Substitutions in a nanobody designed against a bacterial DUF2281 domain-containing protein

Target sequence: MTNFHHGKITLEVPDELSEQLLRIGDRLPDLLALSLQQPLLPTKIYHDILDFLTSKPTPEQIIAFRPTAQMQERLNTLLIKSETGELTGTEKQELDEYERIEHLIIMLKAGSLPYLER

Starting nanobody: QVQLVETGGGLVQPGGSLRLSCTASGFTFRTYPMNWVRQAPGKGLEWLSGILRRSGKTSYADSVKGRFTISRDNAKNTLYLQMNSLQPDDTAVYFCARGEEPLAIFDVNDLAYWGQGTQVTVSS

Predicted starting complex, target first:
């Protein structure tokens, strides 16, 4: 990893937090990197799916449902990484979550087909 | 260039079984959801079943649920449809199909690539 960029971020924080950050000192970048390693569900993408599902969609709306452009772009990225063996453990978990959501959606679409014929 | 080739159709008696195969080439099969669709004589297209990238993530139309089983073998680039308890109403041309994107959402109108189809005829 020879192309790491160094950046400077300035934040206003409460005085008590500022004192804690100063004691951490030169270890702060490492602690931030460790904190960012936690798997985060892509909340924006889940938000779109949850909003759709909780909107009580009609069978027509369920059959017409398509992933957003952001979902498509992110999943394509994960699939490429899976193809080349570059998935991290957290990215594998994220891909598994996408597949669970896709499975739910295809089962909902299949269950909605009889209502369109009525 | 994407190619899908269905095989395994034929004449079968009511109550019989048949296994269709679809051999895929020209794309990374294992990254795409796959589908089976049929067209009975004089009828429109009927989506039957879909499968995501791994076995076990499947869905079925009510008309075939419990009788048909979709599966795939990613090492062989092959999609399968096991059809049991066949009835005359199952007589149709059967197609395998794939969406435009690897994220394909199962819908007959969104399927971009199709095979030429294989005829299944169920009669005495």
């Amino acid at each position: 990893m020879t192309n790491f960029h160094h950046g400077k971020i300035t934040l206003e924080v409460p005085d008590e937090l500022s004192e804690q950050l100063l004691r951490i000192g030169d270890r702060l970048p490492d602690l931030l990197a460790l904190s960012l390693q936690q798997p985060l569900l892509p909340t924006k993408i889940y938000h779109d799916i949850l909003d759709f599902l909780t909107s009580k969609p009609t069978p027509e709306q369920i059959i017409a449902f398509r992933p957003t452009a952001q979902m498509q772009e992110r999943l394509n990225t994960l699939l490429i990484k899976s193809e080349t063996g570059e998935l991290t453990g957290t990215e594998k978990q994220e891909l598994d979550e996408y597949e669970r959501i896709e499975h739910l959606i295809i089962m909902l679409k299949a269950g909605s087909l009889p209502y369109l014929e009525r | 260039q994407v190619q899908l080739v269905e095989t395994g159709g034929g004449l079968v008696q009511p109550g019989g079984s048949l296994r269709l195969s679809c051999t895929a080439s020209g794309f990374t099969f294992r990254t795409y959801p796959m589908n089976w669709v049929r067209q009975a004589p004089g009828k429109g297209l009927e989506w039957l079943s879909g499968i995501l990238r791994r076995s076990g993530k499947t869905s079925y139309a009510d008309s075939v649920k419990g009788r048909f089983t979709i599966s795939r073998d990613n090492a062989k680039n092959t999609l399968y449809l096991q059809m049991n308890s066949l009835q005359p109403d199952d007589t149709a041309v059967y197609f395998c199909a794939r969406g435009e994107e690897p994220l394909a959402i199962f819908d007959v109108n969104d399927l971009a690539y199709w095979g030429q189809g294989t005829q299944v005829t169920v009669s005495s």

The site on this DUF2281 protein is mostly helical, including target residues from Gln72 to Glu83 and Tyr98 to Lys109, with loops around Arg66 and Leu116. Numbering is sequential along each chain and follows no antibody scheme. All structures and effects come from comparing computer-predicted interfaces, and none is measured.

What happens with P102N and D107I in the binder's CDR3, where Pro102 rests on target Leu79 and Asp107 forms a salt bridge with target Arg66? Predicted binding is reduced. Both new residues only graze the target. Losing either proline's rigidity or the charge pair could be responsible.

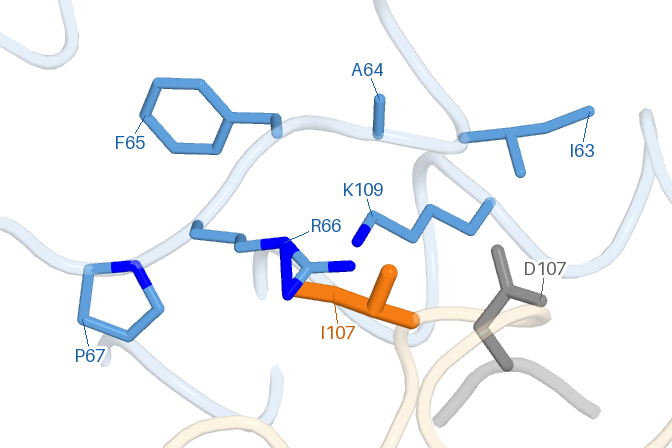
D107I near target Ile63, Arg66 and Lys109, with the old side chain gray, the new one orange and target residues blue. Dashes in these pictures mark polar contacts in a single prediction; the description keeps to bonds found in a majority of the models.

How does L52I fare in CDR2, where Leu52 lies against target Glu102, His103 and Ile106? It reduces predicted binding. No reliable pose emerges, so contacts cannot explain why this small change in branching matters.

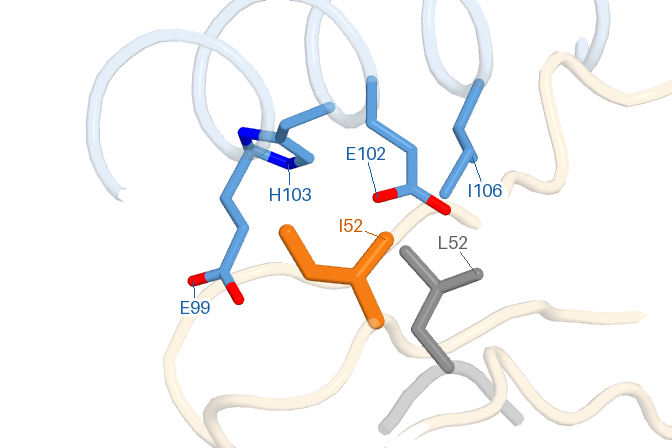
L52I beside target Glu102, His103 and Ile106.

What does K57L do to CDR2, whose Lys57 leans on target His103? Predicted binding is essentially unchanged. Leu57 keeps that contact, suggesting that it needs no positive charge. The starting sequence remains the best design so far.

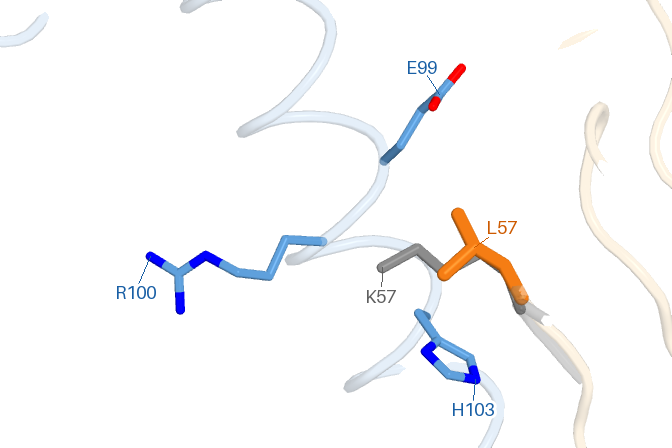
K57L near target Glu99, Arg100 and His103.

What if K57V replaces that lysine while R30Y replaces CDR1 Arg30, which forms a salt bridge with target Glu83? Predicted binding is greatly reduced. The mutant has no dependable pose. Removing two positive charges near an acidic surface may hurt, but neither substitution is tested alone.

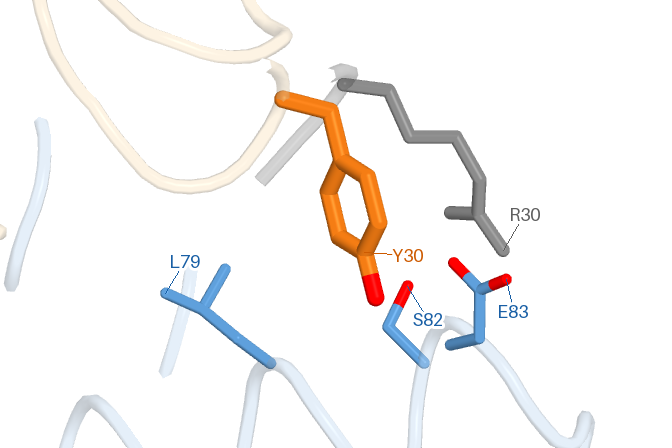
R30Y near target Leu79, Ser82 and Glu83.

Binder Ser59 in CDR2 touches target Ile106 and Met107, and Asp110 in CDR3 pairs with target Arg66. What follows from S59F with D110W? The pair reduces predicted binding. The placement becomes uncertain, so crowding by the two rings is only a guess.

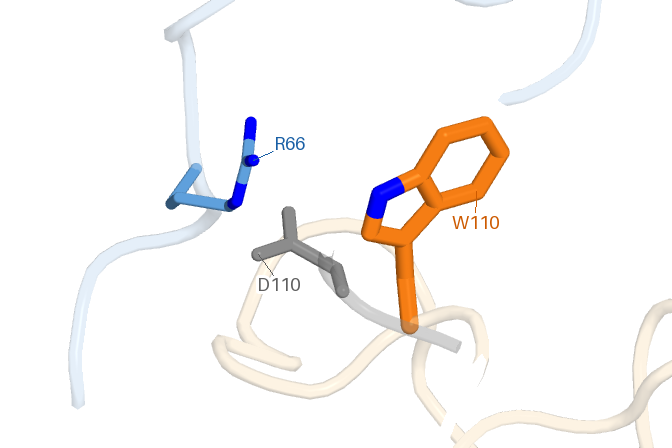
D110W by target Arg66, with the mutant laid onto the earlier design's pose.

What about L52K with I105Q, changing the binder leucine beside target His103 and a CDR3 isoleucine that brushes target Phe65 and Lys109? Predicted binding is sharply reduced. No convincing pose forms, possibly because two hydrophobic side chains become polar and costlier to bury.

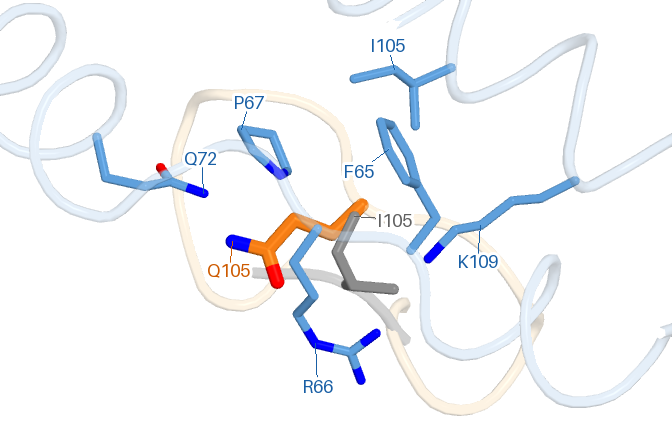
I105Q near target Phe65, Pro67 and Lys109.

What does L103S do in CDR3, where Leu103 sits against target Gln72 and Leu75? Predicted binding is improved, and this mutant becomes the best design so far. Ser103 still touches target Leu75, while binder framework residues Val37 and Trp47 gain target Leu116, and binder Val108 reaches target Ile106. A smaller side chain may let the nanobody settle more favorably.

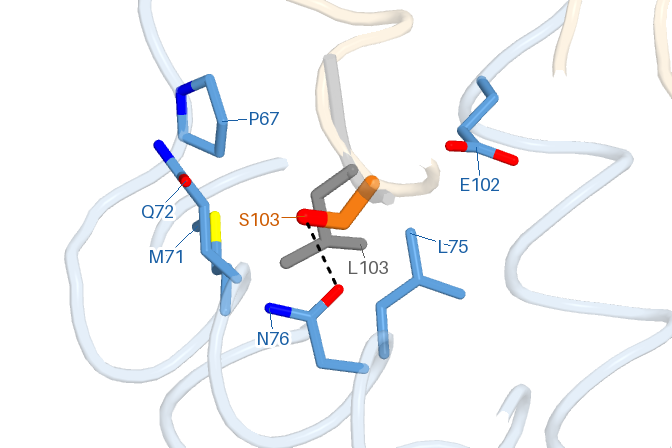
L103S beside target Gln72, Leu75 and Asn76.

With L103S carried forward, how does D110Y fare, replacing the aspartate paired with target Arg66? It leaves predicted binding about the same and is not kept. Tyr110 only skims target Arg66 and Glu117, so this salt bridge appears dispensable here.

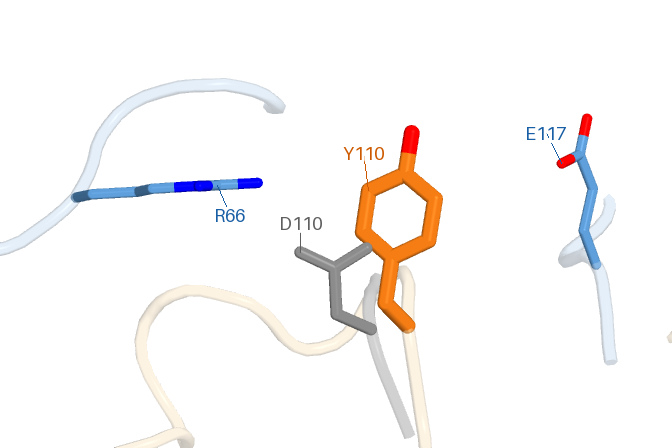
D110Y near target Arg66 and Glu117.

In CDR3, Phe106 nestles against target Pro67, Ile101, Glu102 and Ile105, with a backbone hydrogen bond to target Lys109, and Asp107 pairs with target Arg66. What do F106T and D107E do? Predicted binding is roughly unchanged, and neither is kept. Thr106 touches target Arg66 and Pro67, while Glu107 finds no lasting partner. The large ring seems less necessary than its contacts suggest.

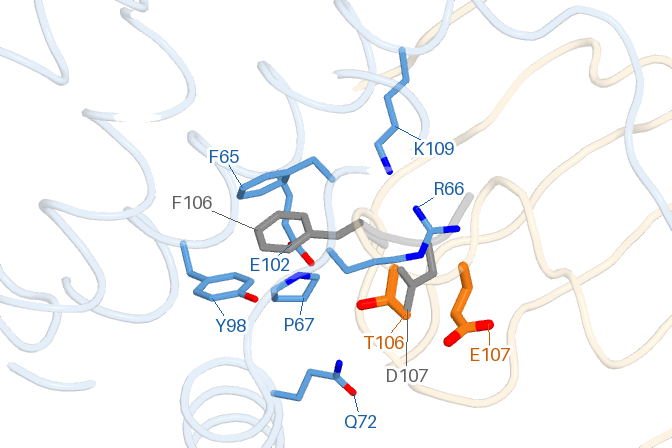
F106T and D107E near target Arg66, Pro67 and Glu102.

Binder Arg30 still pairs with target Glu83, and binder Leu52 now touches target Glu99, Glu102 and His103. What is the effect of R30N with L52K? The reduction in predicted binding is large. No trustworthy pose results. Both mutants containing Lys52 fare badly despite the nearby target glutamates, hinting that lysine fits poorly, though each has a second substitution.

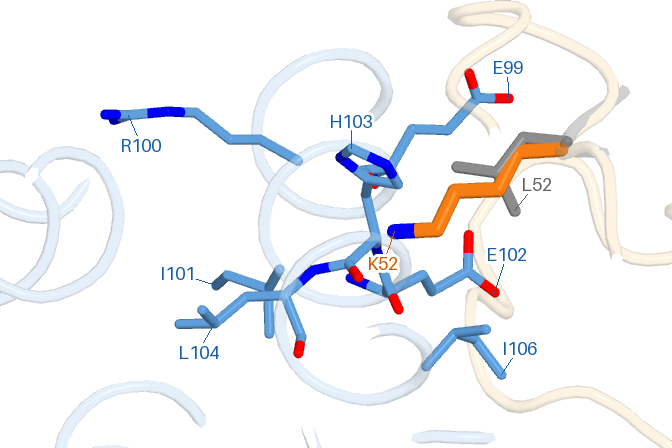
L52K near target Glu99, Glu102 and His103, with the mutant laid onto the earlier design's pose.

What comes of K57T with S103Q, at binder positions touching target His103 and Leu75 respectively? Predicted binding is reduced. Both contacts persist, and Gln103 adds a hydrogen bond to the backbone of target Gln72. However, binder Leu45 and Val108 lose their packing against target Glu117 and Lys109, which may outweigh the local gain.

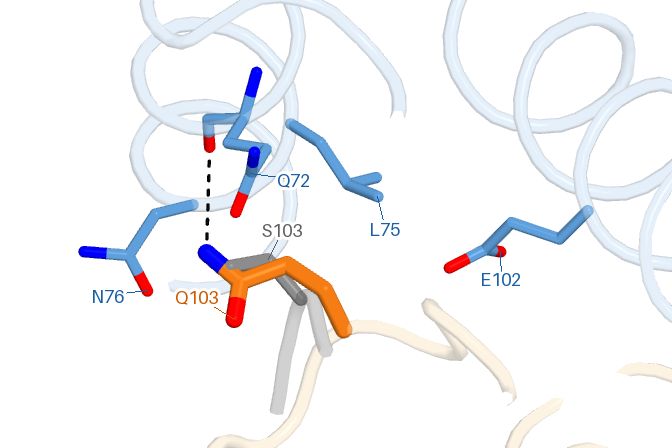
S103Q beside target Gln72 and Leu75.

What if L52I, beside target Glu99, Glu102 and His103, is combined with F106A, which removes the ring lying on target Pro67 and Ile105? Together they improve predicted binding, and both join the best design so far. Ile52 keeps the same partners, Ala106 only brushes target Pro67, and binder Arg53, Lys57 and Glu101 gain packing on target Glu99, Arg100 and Gln72. Binder Ile105 now covers much of the ring's former patch, suggesting a rearranged loop. L52I alone reduced predicted binding in the starting design, but neither substitution is isolated in this background.

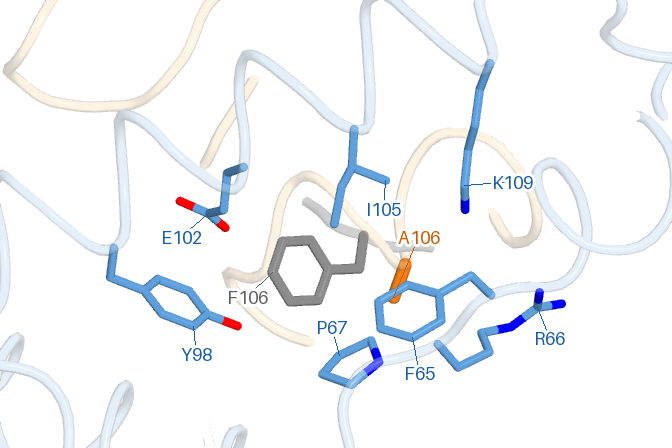
F106A near target Pro67, Glu102 and Ile105.

Binder Ser103 now makes only glancing contact with target Pro67, Gln72, Leu75, Tyr98 and Glu102. How does S103F fare? It reduces predicted binding. The ring presses on target Pro67, Tyr98 and Glu102, but the nanobody shifts, and its Val37 and Leu45 lose target Leu116. Filling this space apparently costs framework contact.

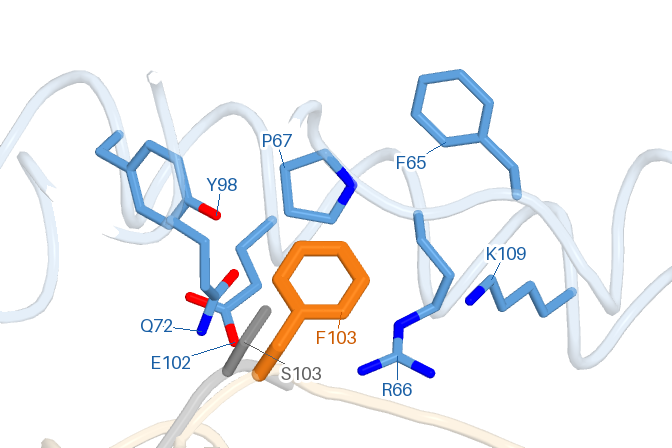
S103F near target Pro67, Tyr98 and Glu102.

The backbone of CDR2 Thr58 hydrogen-bonds to target His103, while CDR3 Ala104 touches target Glu102 and bonds to it through its own backbone. What do T58S and A104D do? Predicted binding is greatly reduced. Ser58 retains its bond, whereas Asp104 leaves target Glu102 for a salt bridge with target Arg66, plausibly because the two acids repel.

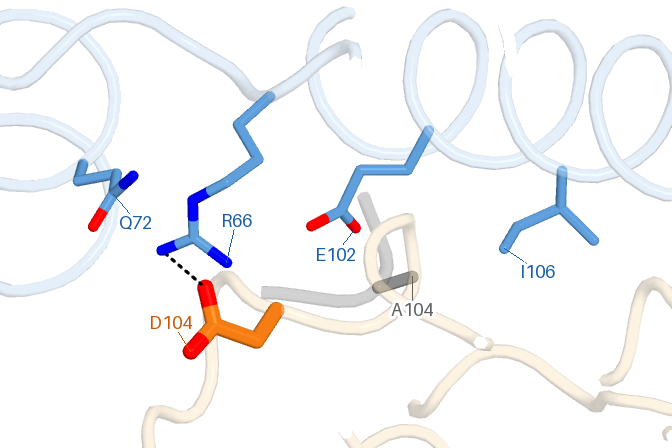
A104D near target Arg66, Gln72 and Glu102.

Binder Ile105 lies against target Phe65, Pro67, Glu102 and Ile105, with a backbone hydrogen bond to target Lys109, and binder Asp110 pairs with target Arg66. What happens with I105Y and D110F? There is a large drop in predicted binding. The pose moves, with Tyr105 reaching target Ile45, Met71 and Tyr98, and Phe110 resting on target Lys109 and Ala110. Some CDR1 and framework contacts disappear, so the added bulk may displace the nanobody.

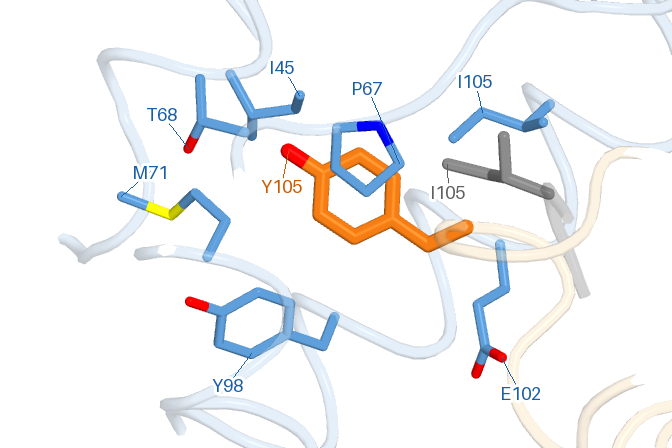
I105Y among target Ile45, Pro67, Met71 and Tyr98.

What if S103F, at the lightly touching serine, comes with D107N, at an aspartate that now lacks a stable target partner? Predicted binding is reduced. Phe103 meets target Phe65, Pro67, Glu102 and Ile105, and Asn107 meets target Ile63. As with S103F alone, the pose shifts and contacts with target Leu116 are lost, making the ring the likely cause.

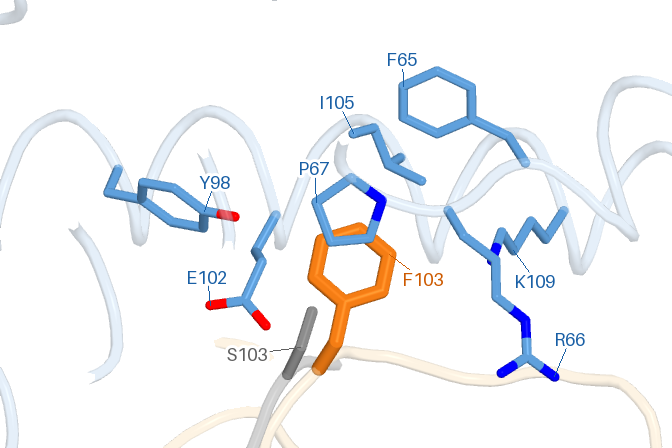
S103F beside target Phe65, Pro67, Glu102 and Ile105.

What does A104D do by itself, replacing the alanine bonded to target Glu102? It strongly reduces predicted binding. Asp104 again pairs with target Arg66, while binder Leu45, Arg53 and Lys57 lose packing. This substitution is thus harmful without T58S, probably because the new salt bridge cannot repay the disturbed fit.

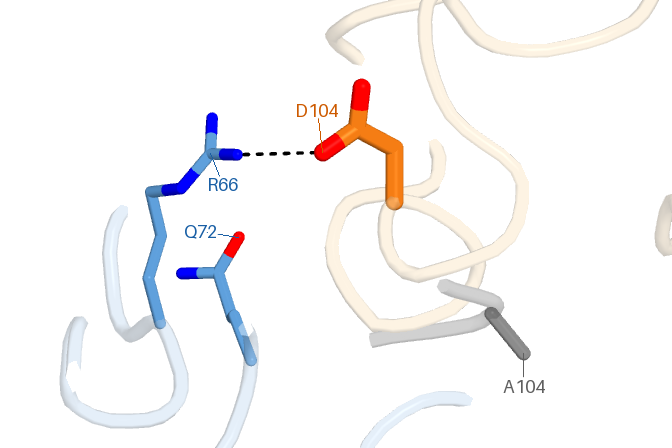
A104D near target Arg66 and Gln72, with the old binder laid onto the new pose.

How do A104S and I105G fare, changing that alanine and the binder isoleucine on target Phe65 and Pro67? Predicted binding is greatly reduced. Ser104 holds no lasting contact, Gly105 only grazes target Ile106, and the shifted nanobody loses contacts with target Leu116. Glycine may remove a hydrophobic anchor and loosen the loop, though serine could contribute.

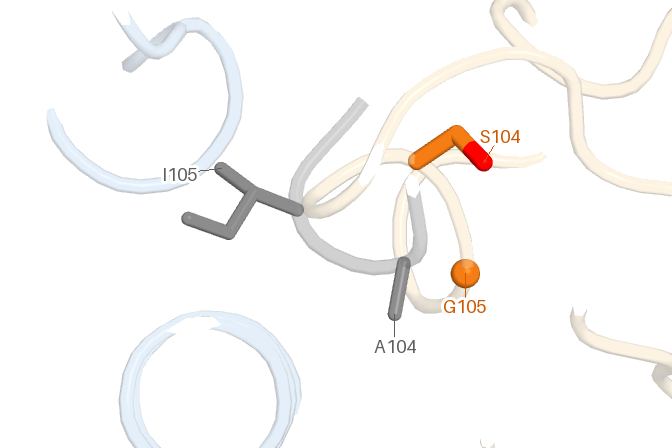
I105G and A104S, with the old binder laid onto the new pose.

The best design overall carries L52I, L103S and F106A. Its predicted binding is greatly improved over the start, and its modelled interface is moderately confident.

Final nanobody: QVQLVETGGGLVQPGGSLRLSCTASGFTFRTYPMNWVRQAPGKGLEWLSGIIRRSGKTSYADSVKGRFTISRDNAKNTLYLQMNSLQPDDTAVYFCARGEEPSAIADVNDLAYWGQGTQVTVSS

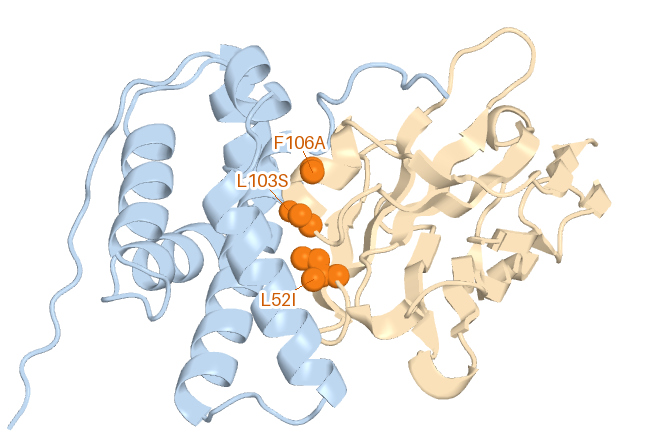
The final complex, with the target pale blue, the binder pale orange and side chains that differ from the start as orange spheres.

For this target, the predictions favor a CDR3 with small residues at 103, 104 and 106 around a medium-sized hydrophobic one at 105. Binder Ala104 sits against target Glu102, and binder Ile105 covers target Phe65 and Pro67. In CDR2, the favored design has an aliphatic residue at 52, with Arg53 and Arg54 pairing with target Glu99, Glu102 and Glu83, the last also touched by CDR1. The framework shares the interface, with binder Val37, Leu45 and Trp47 gathered on target Leu116.

Binder positions 57 and 110 each tolerate an uncharged replacement. The predictions disfavor aspartate at 104 and bulk at 103 and, less certainly because they appear only in pairs, lysine at 52, loss of Arg30, and glutamine, tyrosine or glycine at 105. They tend to favor substitutions that preserve the fit across loops and framework over those that add a local contact at its expense.